# A nanobody against a putative Deinococcus chitinase

The nanobody covered a surface of helices and loops on a putative chitinase from Deinococcus, where charged, polar and hydrophobic side chains lay close together. All structures and binding effects described here were computed, and only experiments could confirm them.

The target sequence, possibly a single domain of the protein: MITAQLLNTLCPRLAPARATEIAQGLQTAAIPAGITTPARAAAFVAQLAHESCAFQYSEEIWGPTDAQRRYEGRADLGNTQKGDGYRYRGRGWIQLTGRHNYRRFGQKLGLDLEGNPDLAARADVAAKLAAAYWTDRGLNAYADQGDFREITRRINGGYNGLADRERYYGLASTFLASQPAQAGRVFLIDGGGKEVLWNGQPTKYGGVDLNKELVEQLRLVYPAPGGPWTYEGLKVWRRQNGDLVLERAK

The starting nanobody: QVQLVESGGGLVQAGGSLRLSCAASGSISSAYYAGWYRQAPGKQRELVAAIYSNGSTEYADSVKGRFTISRDNAKNTVYLQMNSLKPGDTAVYYCNLDRLEGLRVREYWGQGTQVTVSS

The predicted pose of the binder on its target:
């Protein structure tokens, strides 16, 4: 669902290799965060495109400006040690800033970001941070309601840049609505490793209630050939011809 | 986007007073820092006065005792009271603030207001 093509629609200046890298990170992080519908994905990438200047920067450009100099010793950032202002400058698509935030989100991700702050600028970690912040702010429910203004307020504490965010949101929504539903077969891997055609009837498979609604969701989440991906106890592949192959995760 | 608009500048005789206002288009109650800078022709921009979220203030040595910074969160406005003005106070005065928005710090500047002190 979050593809290089989606990112290039929002951000035409992204190089193809960079768009692919960013999209892979975002798609991987989006799944466990439940960002698995067009409404949720559109709102998510729109906010990140705004926050990152069309994904141009994963790290704050350091002058320093006078505001950046004030990061040093700044209690609301937790920057209590010498050198913390520069060390914990903004990184990632959401611009994680301050020792306290690096520690808190590092703990959420199971990464030592406080000890290794440069990790927050890597596309894969930046995507996980963005998804963690999205979850922390409870934004999926507002995306389901189409309440993009409330999402903006919860991310930003106000409506700063709302018009630009809404422009990205419109582009992302239009792109995702234009994606054809790809018809295809669904194969389940049996205990002997053979592909068995799913008959389309509700079935318990891999601890999951497999039904037509879940299959439709998987096709939206994984619109391009590839895999394996992990989705709610399943391994998922998508073939060039649009077929899905599902396997129980051990 | 927070916009800052300065007002209250103008021409004044030495020894006179002016009060500068900086009106923000959004709330300043969450701002960590608000301040006034000035820039005279041919000179570098310099900090004049600052007020922090905890109420503490700082002043340039050249203006201590003459200038007072304050803020009114209900009106989203920062003030600079300038007393006992000298010709050397002639400059464009800029309002500046920063605040934490989400997980990042954002800094805002006004476009400036001219203060001219005649001898």
């Amino acid at each position: 669902m979050i593809t290089a093509q989606l990112l290039n629609t929002l951000c035409p200046r992204l190089a193809p290799a960079r768009a692919t890298e960013i999209a892979q990170g975002l798609q991987t992080a989006a799944i466990p965060a439940g960002i698995t519908t067009p409404a949720r994905a559109a709102a998510f990438v729109a906010q990140l495109a705004h926050e990152s200047c069309a994904f141009q920067y994963s790290e704050e450009i350091w002058g320093p400006t006078d505001a950046q100099r004030r990061y040093e010793g700044r209690a609301d950032l937790g920057n209590t040690q010498k050198g913390d202002g520069y060390r914990y400058r903004g990184r990632g698509w959401i611009q994680l800033t301050g020792r306290h935030n690096y520690r808190r989100f590092g703990q959420k991700l199971g990464l030592d970001l406080e000890g290794n702050p440069d990790l927050a600028a890597r596309a894969d970690v930046a995507a996980k941070l963005a998804a963690a912040y999205w979850t922390d702010r409870g934004l999926n429910a507002y995306a389901d309601q189409g309440d993009f203004r409330e999402i903006t307020r919860r991310i930003n504490g106000g409506y700063n840049g709302l018009a630009d965010r809404e422009r990205y949101y419109g582009l992302a929504s239009t792109f995702l609505a234009s994606q054809p539903a790809q018809a295809g077969r669904v194969f389940l891997i049996d205990g002997g490793g053979k592909e068995v055609l799913w008959n389309g009837q509700p079935t318990k498979y891999g601890g999951v209630d497999l039904n037509k609604e879940l299959v439709e969701q998987l096709r939206l989440v994984y619109p391009a050939p590839g895999g394996p991906w992990t989705y709610e106890g399943l391994k998922v592949w998508r073939r060039q011809n649009g077929d899905l192959v599902l396997e129980r995760a051990k | 986007q927070v916009q800052l608009v300065e007002s209250g500048g103008g021409l004044v005789q030495a020894g006179g007073s002016l009060r500068l206002s900086c009106a923000a288009s959004g709330s300043i109650s969450s701002a960590y820092y608000a301040g006034w800078y000035r820039q005279a022709p041919g000179k570098q921009r310099e900090l004049v006065a600052a007020i922090y979220s905890n109420g503490s203030t700082e002043y340039a040595d050249s203006v201590k005792g003459r200038f007072t910074i304050s803020r009114d969160n209900a009106k989203n406005t920062v003030y600079l009271q300038m007393n006992s003005l000298k010709p050397g106070d002639t400059a464009v005065y800029y309002c500046n603030l920063d605040r934490l928005e989400g997980l990042r710090v954002r800094e805002y500047w006004g476009q400036g207001t001219q203060v001219t002190v005649s001898s």

Residues were numbered sequentially along each chain, without an antibody numbering scheme. Each design was made from the best one so far, called the parent, and all mutations were in the binder.

## The middle of CDR3 and its partners in CDR1

The first design changed E to S at position 101 and L to F at position 103, both in the CDR3 loop. E101 had hydrogen-bonded to target N160, while L103 had occupied a hydrophobic pocket of target I94, L96, F105 and Y133. The predicted effect on affinity was beneficial, and this design became the parent. S101 hydrogen-bonded to the backbone of target N156 and G157, and binder R99 gained a bond to the G157 backbone. F103 kept the pocket contacts and a backbone pairing with target T97. The short serine may have let the loop settle closer, though neither mutation was tested alone.

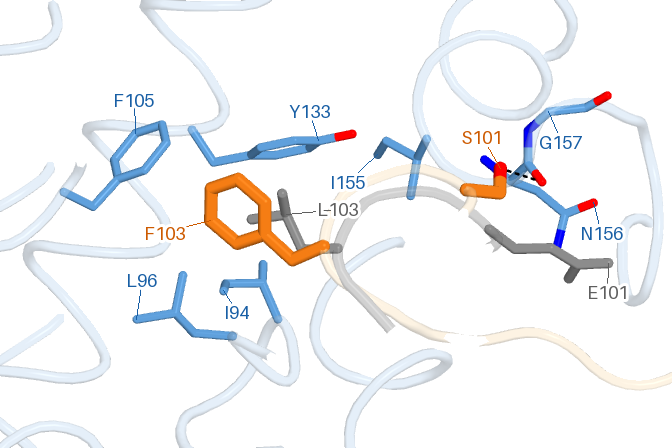
Binder L to F at position 103 and E to S at position 101 near target I94, F105, Y133 and N156, with old side chains gray, new ones orange and target residues blue. The close-ups each come from a single predicted structure, whose polar contacts are dashed; the text goes by what most predictions agree on, which may be fewer bonds.

Next came Y to R at position 32, in CDR1, with F to L at position 103. Y32 had rested against target R74, and F103 had filled the pocket. When these mutations entered the parent, predicted binding declined sharply. R32 touched target R74 and D76, while L103 kept the pocket contacts. The likelier cause was therefore the positive charge placed beside target R74.

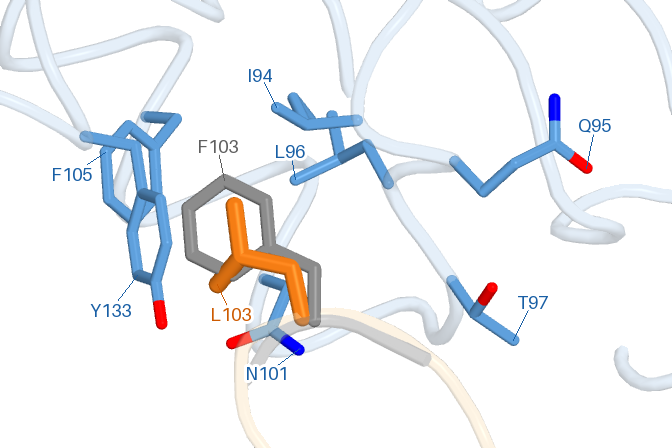
Binder F to L at position 103 among target I94, L96, T97, F105 and Y133.

Another design paired D to L at position 98 with G to M at position 102. D98 had formed salt bridges with target R70 and R74, and G102 had just grazed target Y133. In predicted binding, the advantage went to the parent by a wide margin. The variant could not be placed reliably on the target. Leucine cannot form salt bridges, and methionine may have crowded the space around the former glycine.

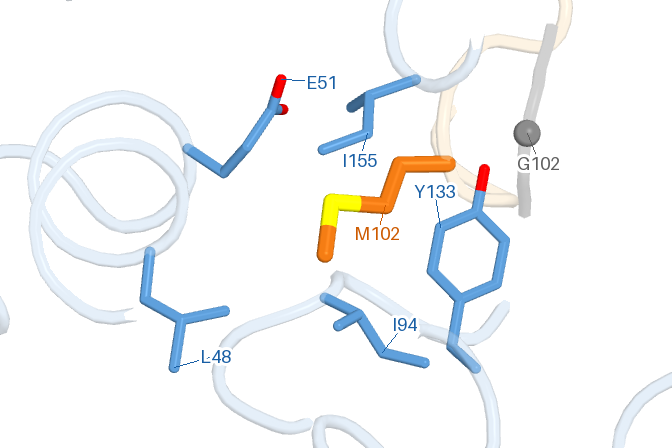
Binder G to M at position 102 near target E51, I94, Y133 and I155.

Y to F at position 33 was then combined with F to L at position 103. Y33 had leaned on target R70, and F103 had sat in the pocket. The pair pushed predicted binding upward, so the new parent carried F33, S101 and the original L103. Both new side chains kept their predecessors' contacts, while binder Y32 gained contact with target R70 and binder R106 hydrogen-bonded to target N156. Removing the hydroxyl may have helped CDR1 settle against R70, although the contacts did not reveal which mutation mattered.

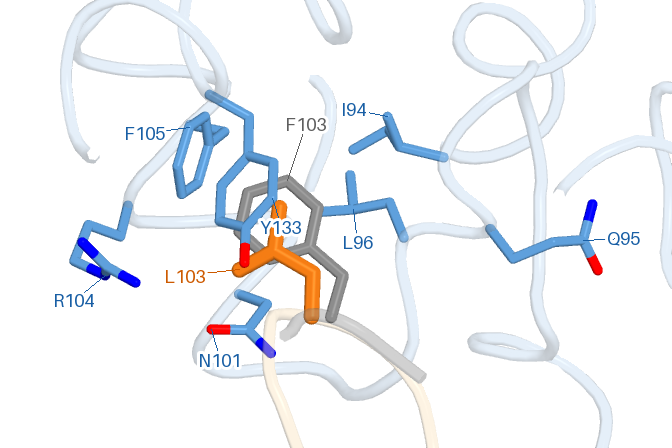
Binder F to L at position 103 beside target I94, L96, N101, F105 and Y133.

## The hydrophobic pocket

The following design changed Y to E at position 32 and L to K at position 103. Y32 had lain against target R70 and R74, and L103 against the pocket's nonpolar walls. Against the parent, these mutations were predicted to leave a far poorer binder. No trustworthy bound arrangement emerged. Burying lysine's charge was a plausible cause, and losing the aromatic ring at position 32 may have added to it.

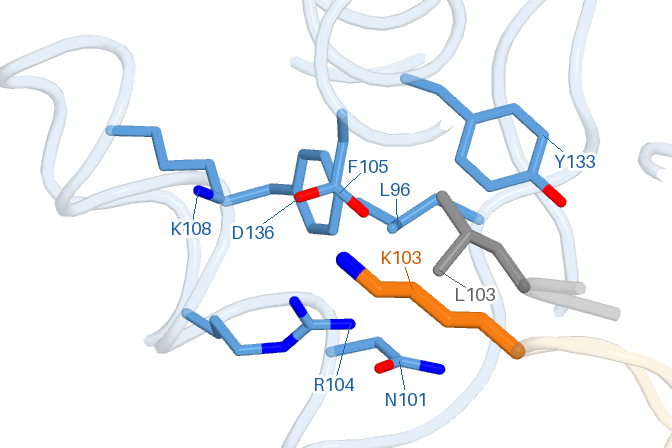
Binder L to K at position 103, laid onto the parent's pose, near target L96, F105 and Y133.

S to E at position 101 came with L to I at position 103. S101 had bonded to the backbone of target N156, and L103 had occupied the pocket. With these mutations, the modelled complex was weaker. I103 kept the pocket contacts and added target N101, but E101 only brushed target N156 and N160, and binder R99 lost its bond to target G157. This suggested that serine suited the site better, without excluding a cost from isoleucine's different branching.

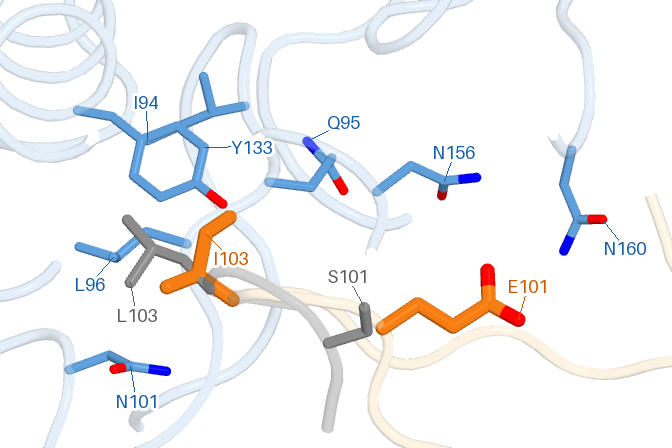
Binder L to I at position 103 and S to E at position 101 near target I94, L96, Y133, N156 and N160.

## The charged contacts and their nonpolar neighbours

One design combined D to E at position 98 with G to P at position 102. D98 had bridged target R70 and R74, while G102 had lightly touched target Y133 and I155. The expected effect on affinity was strongly detrimental. E98 kept the salt bridges and P102 pressed against Y133, but binder L103 lost contact with target I94, and binder E107 lost its salt bridge to R70. Either the longer acid or the rigid proline could have shifted the loop.

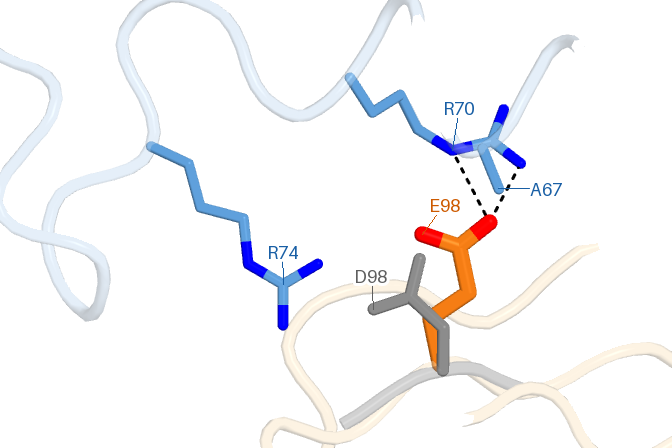
Binder D to E at position 98 beside target A67, R70 and R74.

The next mutations were V to T at position 105 and R to M at position 106. V105 had nestled against target Y71 and L77. R106 had made a salt bridge with target E51 and hydrogen bonds to target N156 and the I155 backbone. Once they were introduced, computed binding declined steeply. T105 kept its packing and added a hydrogen bond to Y71, whereas M106 only skimmed target N156 and N160. Losing the arginine's polar network probably outweighed any relief from repulsion by nearby target R165.

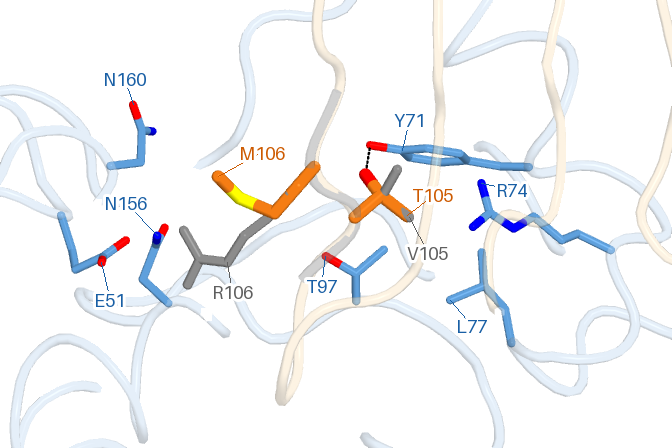
Binder V to T at position 105 and R to M at position 106 near target E51, Y71, L77 and N156.

Y to L at position 32 was tried with L to D at position 103. The tyrosine had contacted target R70 and R74, and L103 the hydrophobic pocket. The predicted comparison heavily favored the parent. The variant's position on the target was uncertain. As with lysine, a charge in a nonpolar pocket was a likely penalty, though the change at position 32 could have contributed.

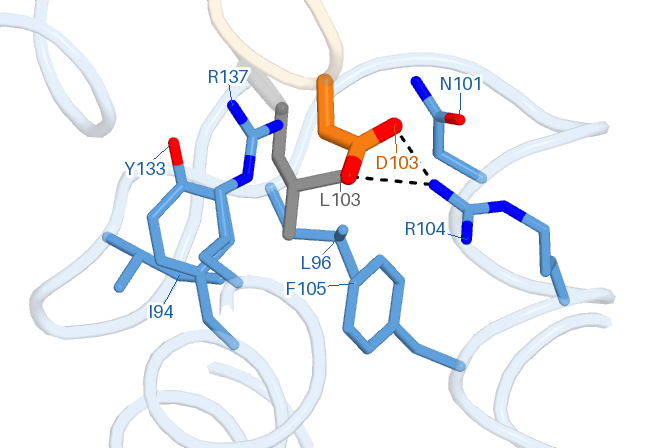
Binder L to D at position 103 among target I94, L96, F105 and Y133.

D to E at position 98 returned, now with G to A at position 102. D98 had paired with target R70 and R74, and G102 had grazed target Y133 and I155. Together they pushed predicted binding far downward. E98 retained the salt bridges and reached target A67, and A102 fitted against Y133 and I155. However, binder Y32 lost contact with R70, binder L103 lost target I94, and binder R106 lost its hydrogen bond to target N156. Even small additions seemed to disturb the neighbouring fit.

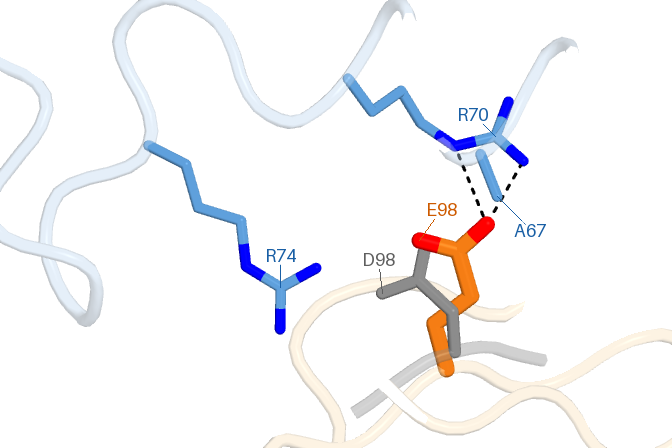
Binder D to E at position 98 with target A67, R70 and R74.

A further design changed D to Q at position 98 and R to Y at position 104. D98 had held target R70 and R74. Binder R104 had formed a salt bridge with target E51, bonded to its backbone and touched target Q95. The result was predicted to be a much poorer binder than the parent. There was no dependable structure to inspect, but both mutations removed charges that complemented the target, which offered a likely explanation.

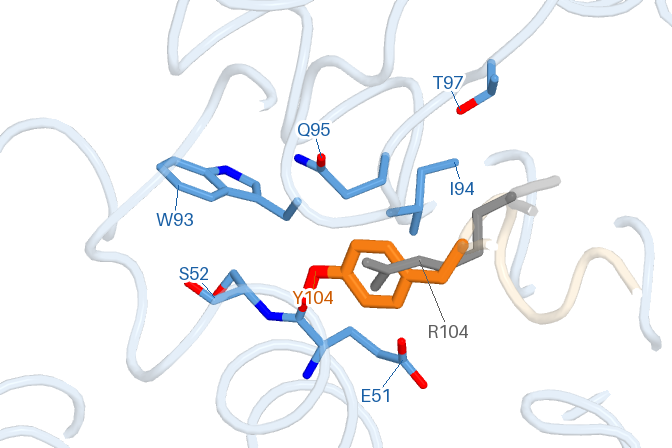
Binder R to Y at position 104 near target E51, W93, Q95 and T97.

Y to R at position 32 was then paired with D to F at position 98. Both old residues had engaged target R70 and R74. With these replacements, the complex was expected to be far weaker. No convincing binding mode was found. Removing an acid and adding a base beside the target's arginines plausibly turned attraction into repulsion.

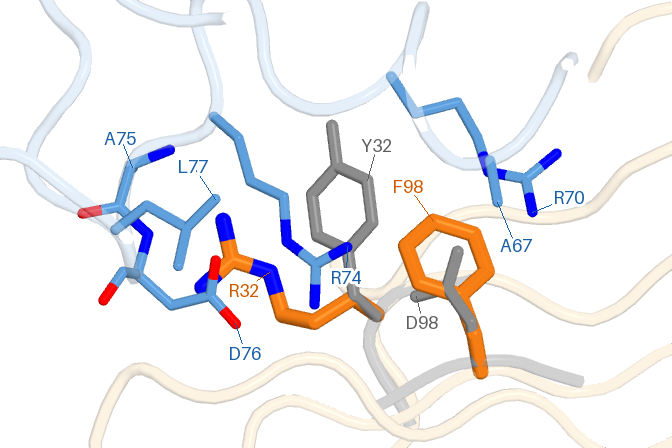
Binder Y to R at position 32 and D to F at position 98, laid onto the parent's pose, near target R70, R74 and D76.

Another design made D to E at position 98 and R to K at position 106. D98 had bridged target R70 and R74, and R106 had engaged target E51, I155 and N156. The computed effect on affinity was severely detrimental. Both new residues kept their salt bridges, but K106 lacked the bond to the I155 backbone. Binder E107 also lost its bridge to R70, and binder V2 and R99 lost hydrogen bonds. Preserving charge was apparently insufficient when side-chain length and shape changed.

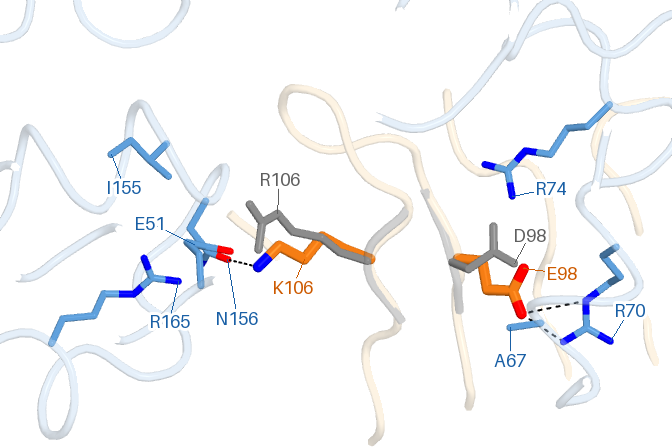
Binder R to K at position 106 and D to E at position 98 near target E51, R70, R74, I155 and N156.

Y to W at position 52, in CDR2, came with V to A at position 105. Y52 had scarcely reached target R70, while V105 had rested on target Y71 and L77. When these entered the parent, predicted binding fell greatly. The modelled placement was too uncertain to explain why. Alanine may have left a gap, or tryptophan may have been too bulky.

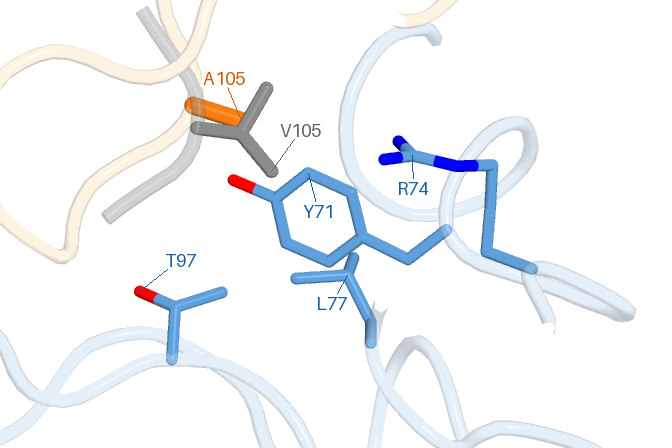
Binder V to A at position 105 beside target Y71, R74, L77 and T97.

## The whole interface

The best design carried Y to F at position 33 and E to S at position 101. It was predicted to bind far better than the starting nanobody, and its interface was modelled with confidence.

Its sequence: QVQLVESGGGLVQAGGSLRLSCAASGSISSAYFAGWYRQAPGKQRELVAAIYSNGSTEYADSVKGRFTISRDNAKNTVYLQMNSLKPGDTAVYYCNLDRLSGLRVREYWGQGTQVTVSS

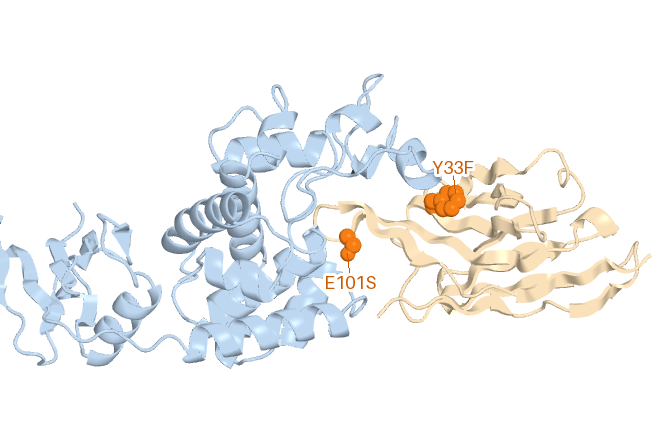
The whole final complex, with the target pale blue, the binder pale orange and side chains that differ from the start as orange spheres.

Because mutations came in pairs, the preferences at single positions remained inferences. The predictions favored a binder whose CDR3 matched the target in both charge and shape: a short acid at 98 for target R70 and R74, and arginines at 104 and 106 for target E51. They also favored leucine or phenylalanine at 103 in the hydrophobic pocket, valine at 105 against target Y71 and L77, glycine at 102, and a small hydrogen-bonding serine at 101. In CDR1, the preferred designs kept aromatic rings at 32 and 33 against the target's arginines.

The predictions argued against charge in the pocket, positive charge beside target R70 and R74, and loss of the salt bridges. Extra bulk at binder positions 98 and 102 was also disfavored, even when the substitutions looked conservative.